The site on this fatty acid-binding protein from Caligidae posed a mixed chemical problem. Its helices presented phenylalanine and leucine side chains, while the neighboring loops combined aliphatic groups with polar side chains and backbone. Covering such a surface means burying hydrophobic groups without leaving polar ones stripped of water and unpaired.

Target sequence: MTPEYAGKYQRVSEENFESTLNELGLNFFLRKAALFSSPIMEISGKEDKWTIANSTLIKSIKMDFVFGVPFEEVSPDGRRCKTVVRREGLTRWITEQKALEEGKKDVVVIRDFSEDGKIINVMMTVGDVTSRQKFKKIS

Starting nanobody (VHH) sequence: EVQLVESGGGLVQPGRSLTLSCAASGFTIRLYIFGWYRQAPGKQRELVAAIKDGRTVLADSVKGRFTISRDNAKNSIYLQMNSLRPEDTALYYCAADEDGDTNTDYWGQGTQVTVSS

Computed backbone of the complex, before any changes:
Amino acid sequence: MTPEYAGKYQRVSEENFESTLNELGLNFFLRKAALFSSPIMEISGKEDKWTIANSTLIKSIKMDFVFGVPFEEVSPDGRRCKTVVRREGLTRWITEQKALEEGKKDVVVIRDFSEDGKIINVMMTVGDVTSRQKFKKIS
Amino acid sequence: EVQLVESGGGLVQPGRSLTLSCAASGFTIRLYIFGWYRQAPGKQRELVAAIKDGRTVLADSVKGRFTISRDNAKNSIYLQMNSLRPEDTALYYCAADEDGDTNTDYWGQGTQVTVSS
Repeated sequence: MTPEYAGKYQRVSEENFESTLNELGLNFFLRKAALFSSPIMEISGKEDKWTIANSTLIKSIKMDFVFGVPFEEVSPDGRRCKTVVRREGLTRWITEQKALEEGKKDVVVIRDFSEDGKIINVMMTVGDVTSRQKFKKIS
Repeated sequence: EVQLVESGGGLVQPGRSLTLSCAASGFTIRLYIFGWYRQAPGKQRELVAAIKDGRTVLADSVKGRFTISRDNAKNSIYLQMNSLRPEDTALYYCAADEDGDTNTDYWGQGTQVTVSS
């Protein structure tokens, strides 16, 4: 069953998120601010062309992409990246961010959509550190 | 050099209000993220509220009771604390970060808030 990907989602829980932020080099102040910001993720699009818009205290970032087509972006934490988003089956989107600057970390973000379209489980990996966040659809 | 000076703390009865102020000096950068953090005895320092460009976040424990605001002309940050509870007793710190720049954040010395009958 293909979930309805489009919608607004709010983070309702996290595990180890601060550790992945620390691996990215965020200072204590920013890690704590990001941890409590309860970000809104808005997904819109159709077919192969999509937008993920994240609204946090630190930044509001809009990512426009076509599945399988690399693009350049500046990540929320300020890294210049070459990024591609791929899908795996009907329920998984995989974002691979390759840092363009020497000494900066690559990031993989896996978004797993529940079959009823109400939950996104987000797994973020930075180096050897992995965190998990759960987002619930609010509209 | 950036300096942050908190004021407005004190002893108050439960249910009363206080306004904390944080005066920032020594910088001209307009896009800092500012926050209020607190630390109770025996506990870790925790976020209370933060503000950037008019966007705010509040910790769940203070949502609906506290408000953070910024006065750019005075380069000052305020925490309005209403309906104070004994659990709000803590040393409150003002903090600032220069637009996500990794190795720099700034902290004040703290101002004590004690909520007790």

All structures and binding outcomes here were predicted by computer, and none was measured. Residues are numbered sequentially along each chain rather than by an antibody scheme, and every substitution was in the binder.

## Round 1: Ile33Thr

Following Ile33Thr in CDR1, predicted binding was reduced relative to the start, which remained the current lead. Threonine kept the branched shape but was smaller and more polar. Neither design could be placed reliably on the target, so contacts could not explain the loss.

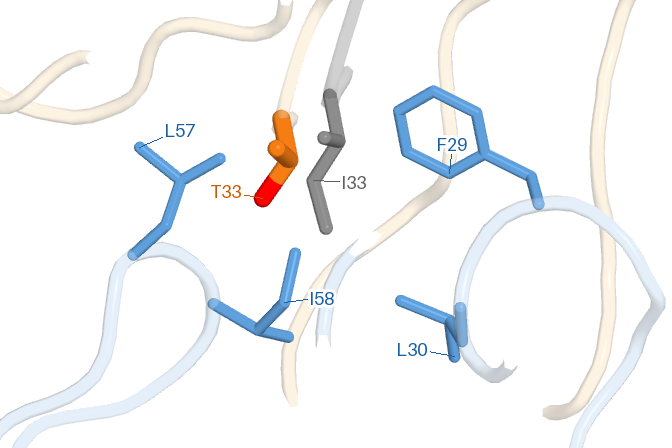
Ile33Thr near target Phe29, Leu30, Leu57 and Ile58, with the old side chain gray, the new one orange and target residues blue. Throughout, dashed lines are the polar contacts of just the one model drawn; the description keeps to bonds found in a majority of the models.

## Round 2: Thr102Ile

Thr102Ile in CDR3 weakened predicted affinity and was dropped. It exchanged a hydroxyl for hydrocarbon bulk, but the binding geometry was uncertain both before and after, leaving the cause open.

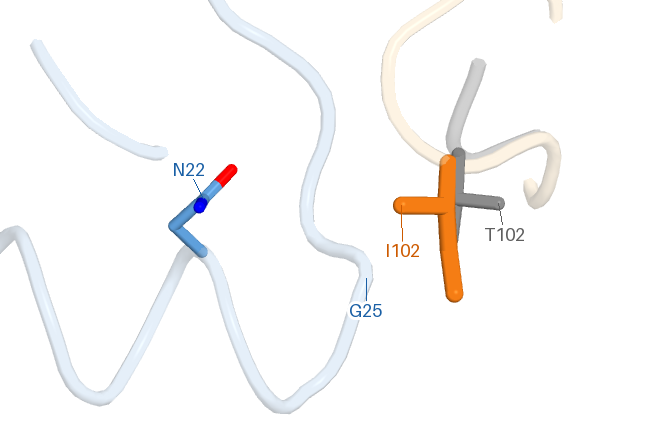
Thr102Ile near target Asn22 and Gly25, with the old binder laid onto the new pose.

## Round 3: Lys52Arg

With Lys52Arg in CDR2, the modelled association seemed to improve, and the variant became the current lead. The binder now had a credible placement, in which its Arg52 lay against target Leu57 and Ile58 and hydrogen-bonded to the Ile58 backbone. Since the charge was unchanged, the gain probably came from the flat guanidinium group, with its longer reach and additional donors.

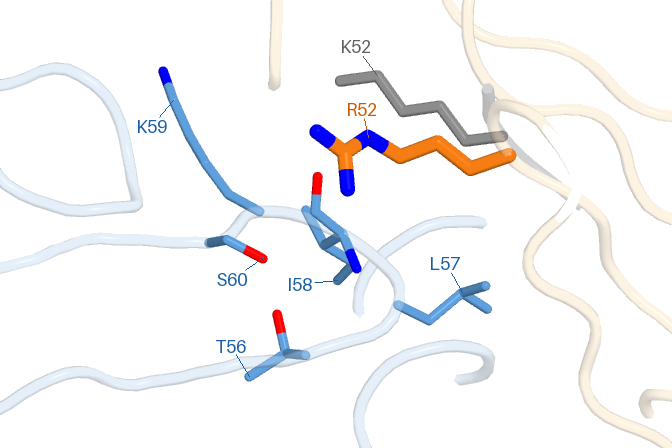
Lys52Arg beside target Thr56, Leu57, Ile58, Lys59 and Ser60.

## Round 4: Arg55Lys and Ala59Gly

Following Arg55Lys and Ala59Gly in CDR2, computed binding was essentially unaltered, and neither was kept. Lysine preserved the hydrogen bond to target Ser55 but gave up arginine's bond to the Thr56 backbone and its packing against Leu57. Glycine lost a glancing contact with target Phe36. These contacts apparently contributed little overall.

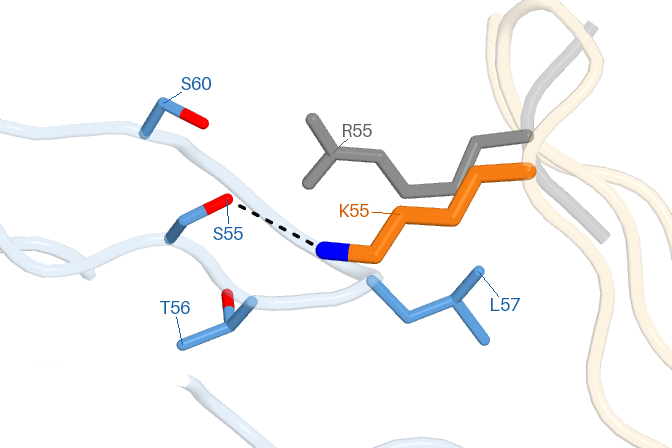
Arg55Lys with target Ser55, Thr56, Leu57 and Ser60.

## Round 5: Asp105Glu

Asp105Glu in CDR3 left predicted affinity about where it was, so the current lead stood. Aspartate had rested against target Asn27 and Phe29 and bonded to the backbone of Phe28 and Phe29. The longer glutamate kept all but the Phe28 bond, while binder Thr104 lost its backbone bond to target Asn27. The network seemed to have some slack.

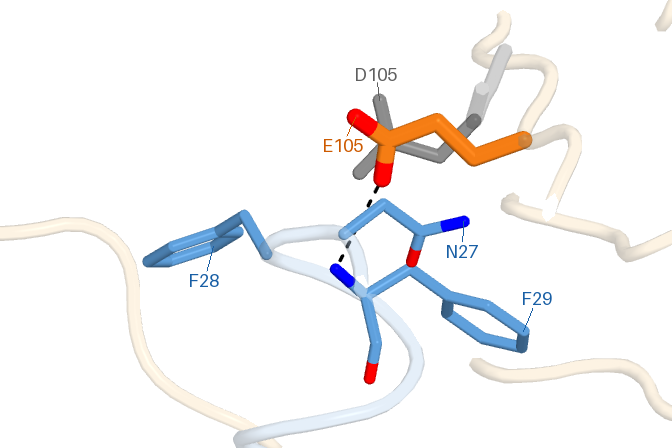
Asp105Glu beside target Asn27, Phe28 and Phe29.

## Round 6: Asp105Tyr

With Asp105Tyr, the modelled association seemed to deteriorate, and the substitution was set aside. The variant had no dependable placement on the target. An aromatic ring may have been too large for the spot where aspartate had met the backbone of target Phe28 and Phe29.

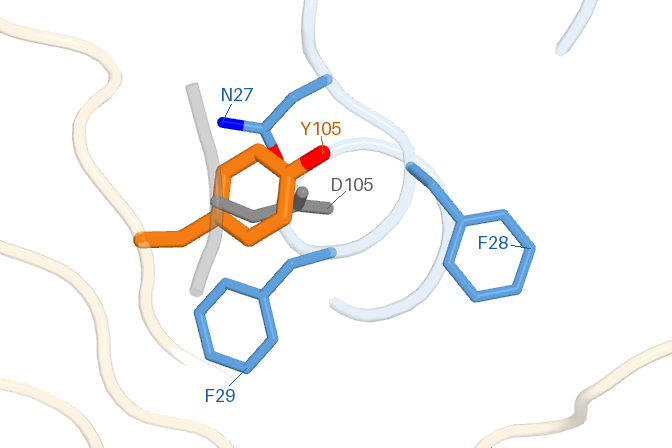
Asp105Tyr with target Asn27, Phe28 and Phe29.

## Round 7: Arg55Ser and Asp105Thr

Following Arg55Ser and Asp105Thr, predicted binding was much the same, and the current lead was retained. Binder Ser55 lacked arginine's hydrogen bonds and only grazed target Leu57. Binder Thr105 stayed against target Phe29 and traded aspartate's two bonds to the target backbone for one to Asn27, which lost its bond to binder Thr104. Neither charge appeared essential, at least when both were removed together.

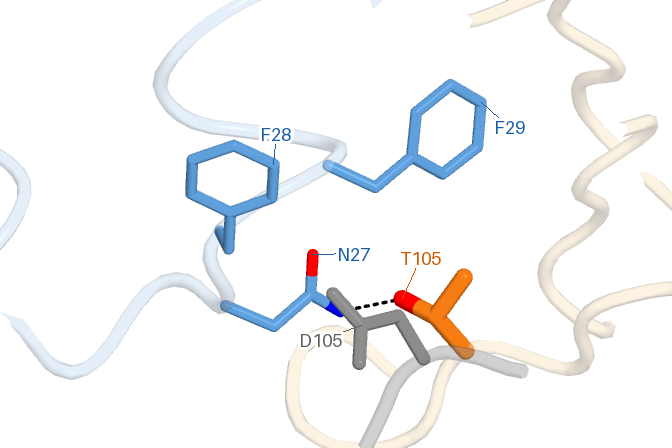
Asp105Thr near target Asn27, Phe28 and Phe29.

## Round 8: Asp97Val and Asn103Ser

Asp97Val and Asn103Ser in CDR3 improved predicted affinity, and both entered the current lead. Valine gave up aspartate's hydrogen bond to target Asn27 but remained against Phe29 and Leu30. Serine lost asparagine's bond to the target Gly25 backbone and merely brushed Gly25 and Asn27.

Elsewhere, binder Thr102 gained packing with target Leu26, binder Ile33 lost packing with target Leu57, and binder Arg55 lost its bond to target Ser55. Removing a carboxylate from hydrophobic surroundings plausibly outweighed the lost bonds, although neither substitution was tested alone.

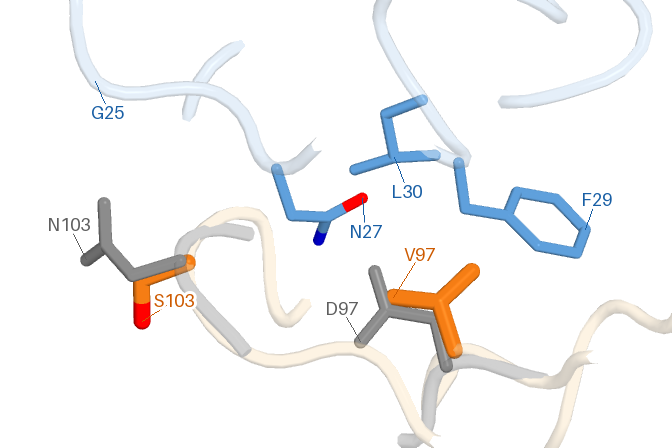
Asp97Val and Asn103Ser with target Gly25, Asn27, Phe29 and Leu30.

## Round 9: Thr102Arg and Asp105Glu

With Thr102Arg and Asp105Glu, the computed association appeared to worsen, and the pair was dropped. Arginine reached target Ile58 but lost threonine's contacts with Leu26 and Asp77 and its backbone-to-backbone bond with Asn27. Glutamate lost the bond to target Phe28, and both it and binder Trp107 stopped packing against target Phe29. New contacts from binder Leu47 and Arg55 did not appear to compensate. Because Asp105Glu alone had been neutral in an earlier lead, arginine was the likelier cause.

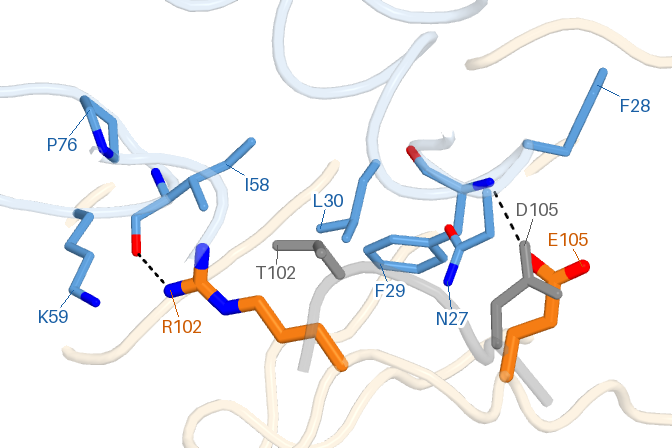
Thr102Arg and Asp105Glu among target residues including Asn27, Phe29, Leu30 and Ile58.

## Round 10: Ile33Glu

Following Ile33Glu, predicted binding was sharply reduced, and the current lead stood. Isoleucine had sat against target Phe29 and Ile58, whereas the variant could not be positioned with confidence. The likely cost was burying a charge between hydrophobic side chains.

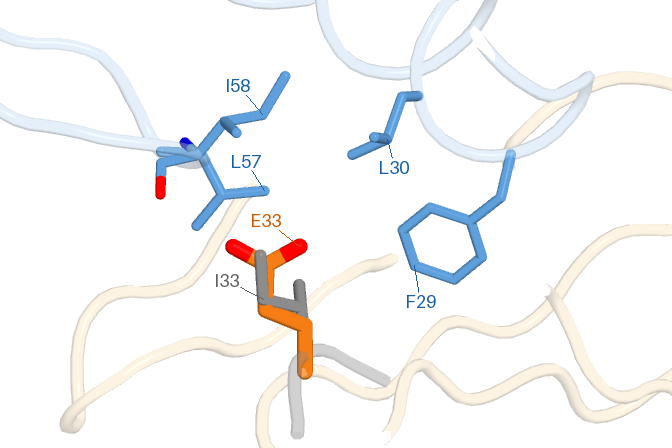
Ile33Glu laid onto the earlier design's pose, near target Phe29, Leu30, Leu57 and Ile58.

## Round 11: Phe34Met and Leu58Tyr

Phe34Met in CDR1 and Leu58Tyr in CDR2 improved predicted affinity and were carried forward. Before and after, these positions only skimmed target Phe29 and Phe36, respectively. However, binder Ala50 gained packing with target Phe29, as did binder Val57 with target Ser37. Binder Arg52 added a bond to the target Leu57 backbone while losing its packing with Ile58, and binder Ala59 lost packing with target Phe36. The benefit may have come from an indirect adjustment of the fit, and could not be assigned to either substitution.

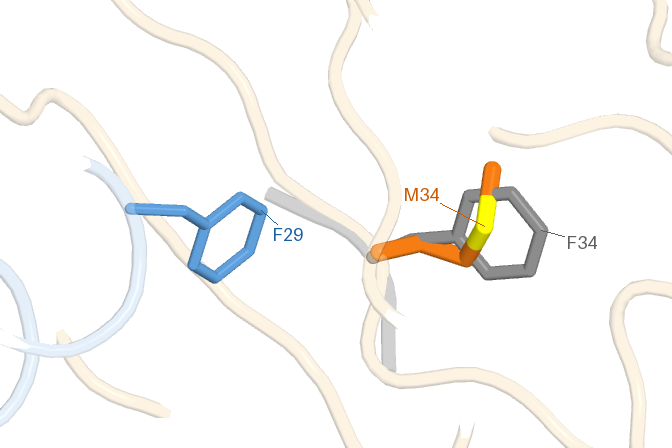
Phe34Met near target Phe29.

## Round 12: Thr102Arg

With Thr102Arg alone, the modelled association seemed to deteriorate, so threonine stayed. Arginine kept the backbone bonds to target Asn27 and added contacts with Ile58 and Pro76. It also lost packing with target Leu26 and brought a positive charge close to target Lys59. Repulsion may have contributed, though the earlier loss with isoleucine suggested a broader preference for a small polar side chain.

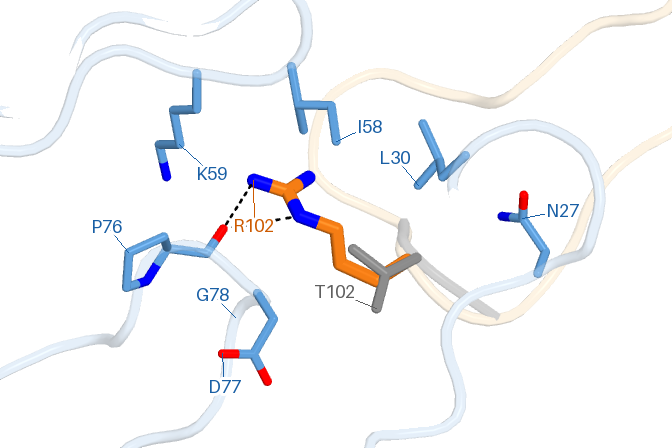
Thr102Arg among target residues including Asn27, Ile58, Lys59, Pro76 and Asp77.

## Round 13: Ile33His and Asp101Gly

Following Ile33His and Asp101Gly, computed binding was reduced, and neither was kept. Histidine extended isoleucine's contact with target Phe29 to Leu30 and Ile58, while binder position 101 in CDR3 remained peripheral. Meanwhile, binder Arg52 lost its bond to target Leu57, and binder Thr102 lost packing with target Leu26 and Leu30. The polar ring, a more flexible loop, or both could have disturbed the fit.

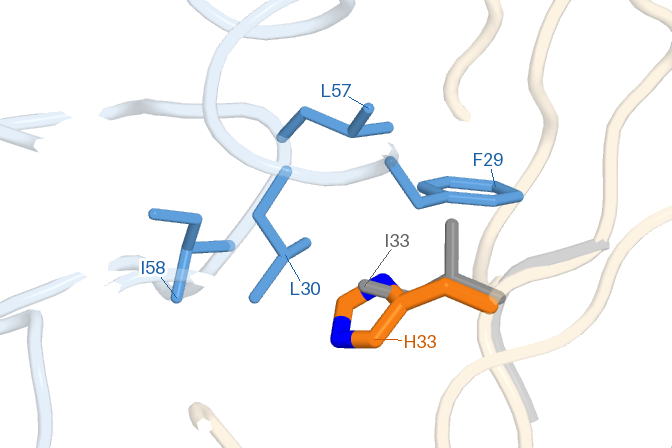
Ile33His with target Phe29, Leu30, Leu57 and Ile58.

## Round 14: Ile33Met and Arg55Thr

Ile33Met and Arg55Thr weakened predicted affinity and were discarded. Methionine reached target Leu30 and Leu57 as well as Phe29, and binder Ala59 regained packing with target Phe36. Threonine lost arginine's bond to the target Thr56 backbone. The contacts gave no clear explanation, but earlier tolerance at binder position 55 pointed tentatively to methionine, whose flexible chain is costlier to immobilize.

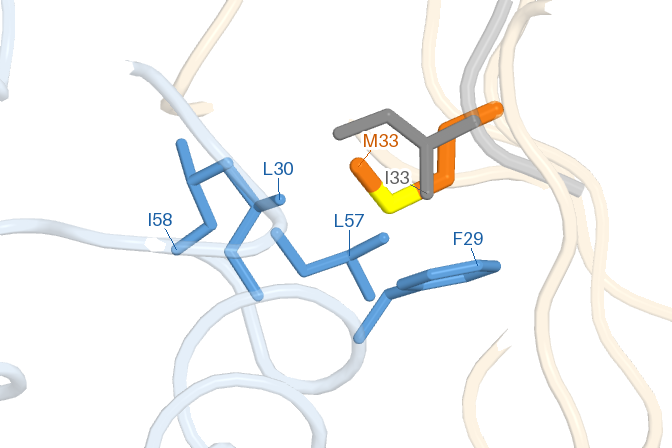
Ile33Met beside target Phe29, Leu30, Leu57 and Ile58.

## Round 15: Ala95Val

With Ala95Val in CDR3, the modelled association seemed to deteriorate greatly, and alanine was retained. Both side chains lay against target Phe29, but the surrounding contacts changed. Binder Ile33, Tyr37 and Leu47 gained interactions, while binder Arg52 and Asp105 lost their bonds to target Leu57 and Phe28, respectively. Binder Thr102 also lost packing with target Asp77. Two extra methyl groups probably crowded the space around Phe29 and shifted the interface.

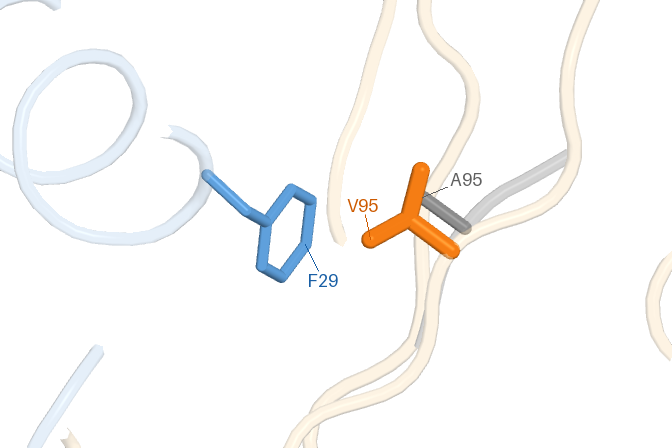
Ala95Val beside target Phe29.

## Round 16: Gly35Tyr and Arg52Asn

Following Gly35Tyr in CDR1 and Arg52Asn in CDR2, predicted binding was greatly reduced, and the pair was rejected. No reliable binding geometry remained. Glycine had just touched target Phe29, so tyrosine may have filled space that this ring needed. Asparagine may also have been too short to reproduce arginine's bonds to the backbone of target Leu57 and Ile58. The two effects could not be separated.

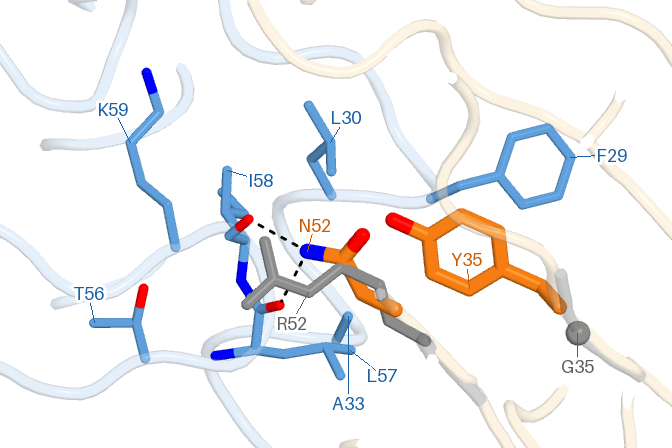
Gly35Tyr and Arg52Asn among target residues including Phe29, Ala33, Leu57 and Ile58.

## The resulting design and the target's preferences

The best design came from round 11 and carried Phe34Met, Lys52Arg, Leu58Tyr, Asp97Val and Asn103Ser. Its predicted binding was far better than that of the start, although confidence in its interface was moderate.

Final sequence: EVQLVESGGGLVQPGRSLTLSCAASGFTIRLYIMGWYRQAPGKQRELVAAIRDGRTVYADSVKGRFTISRDNAKNSIYLQMNSLRPEDTALYYCAAVEDGDTSTDYWGQGTQVTVSS

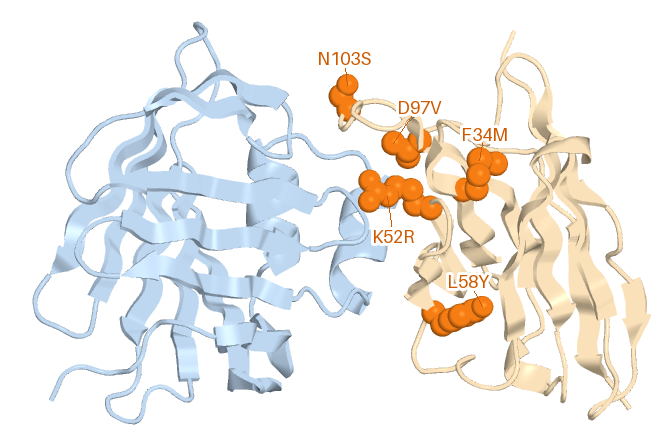
The final complex, with the target pale blue, the binder pale orange and side chains that differ from the start as orange spheres.

The predictions favored a binder that enclosed target Phe29 without crowding it. Binder Ile33, Tyr37, Ala50, Ala95, Val97 and Trp107 surrounded that ring. Alongside, binder Arg45 met target Phe28, and binder Leu47, Val57 and Asp60 covered target Phe36, though these four binder positions were never varied. The preferred side chains were a branched hydrophobe at binder position 33 and a very small one at 95. Valine at 97 and glycine at 35 were also favored, on evidence from paired substitutions only.

Around this core, the predictions favored two polar anchors: binder Arg52, bonding to the backbone of target Leu57 and Ile58, and the compact binder Thr102, pairing its backbone with target Asn27. Binder position 55 appeared permissive, and 105 accepted aspartate, glutamate or threonine. The changes to avoid were polarity or charge at 33, added bulk at 95 or 102, and tyrosine at 105. Reaching more target residues did not by itself improve predicted binding, especially when the anchors lost contacts in exchange.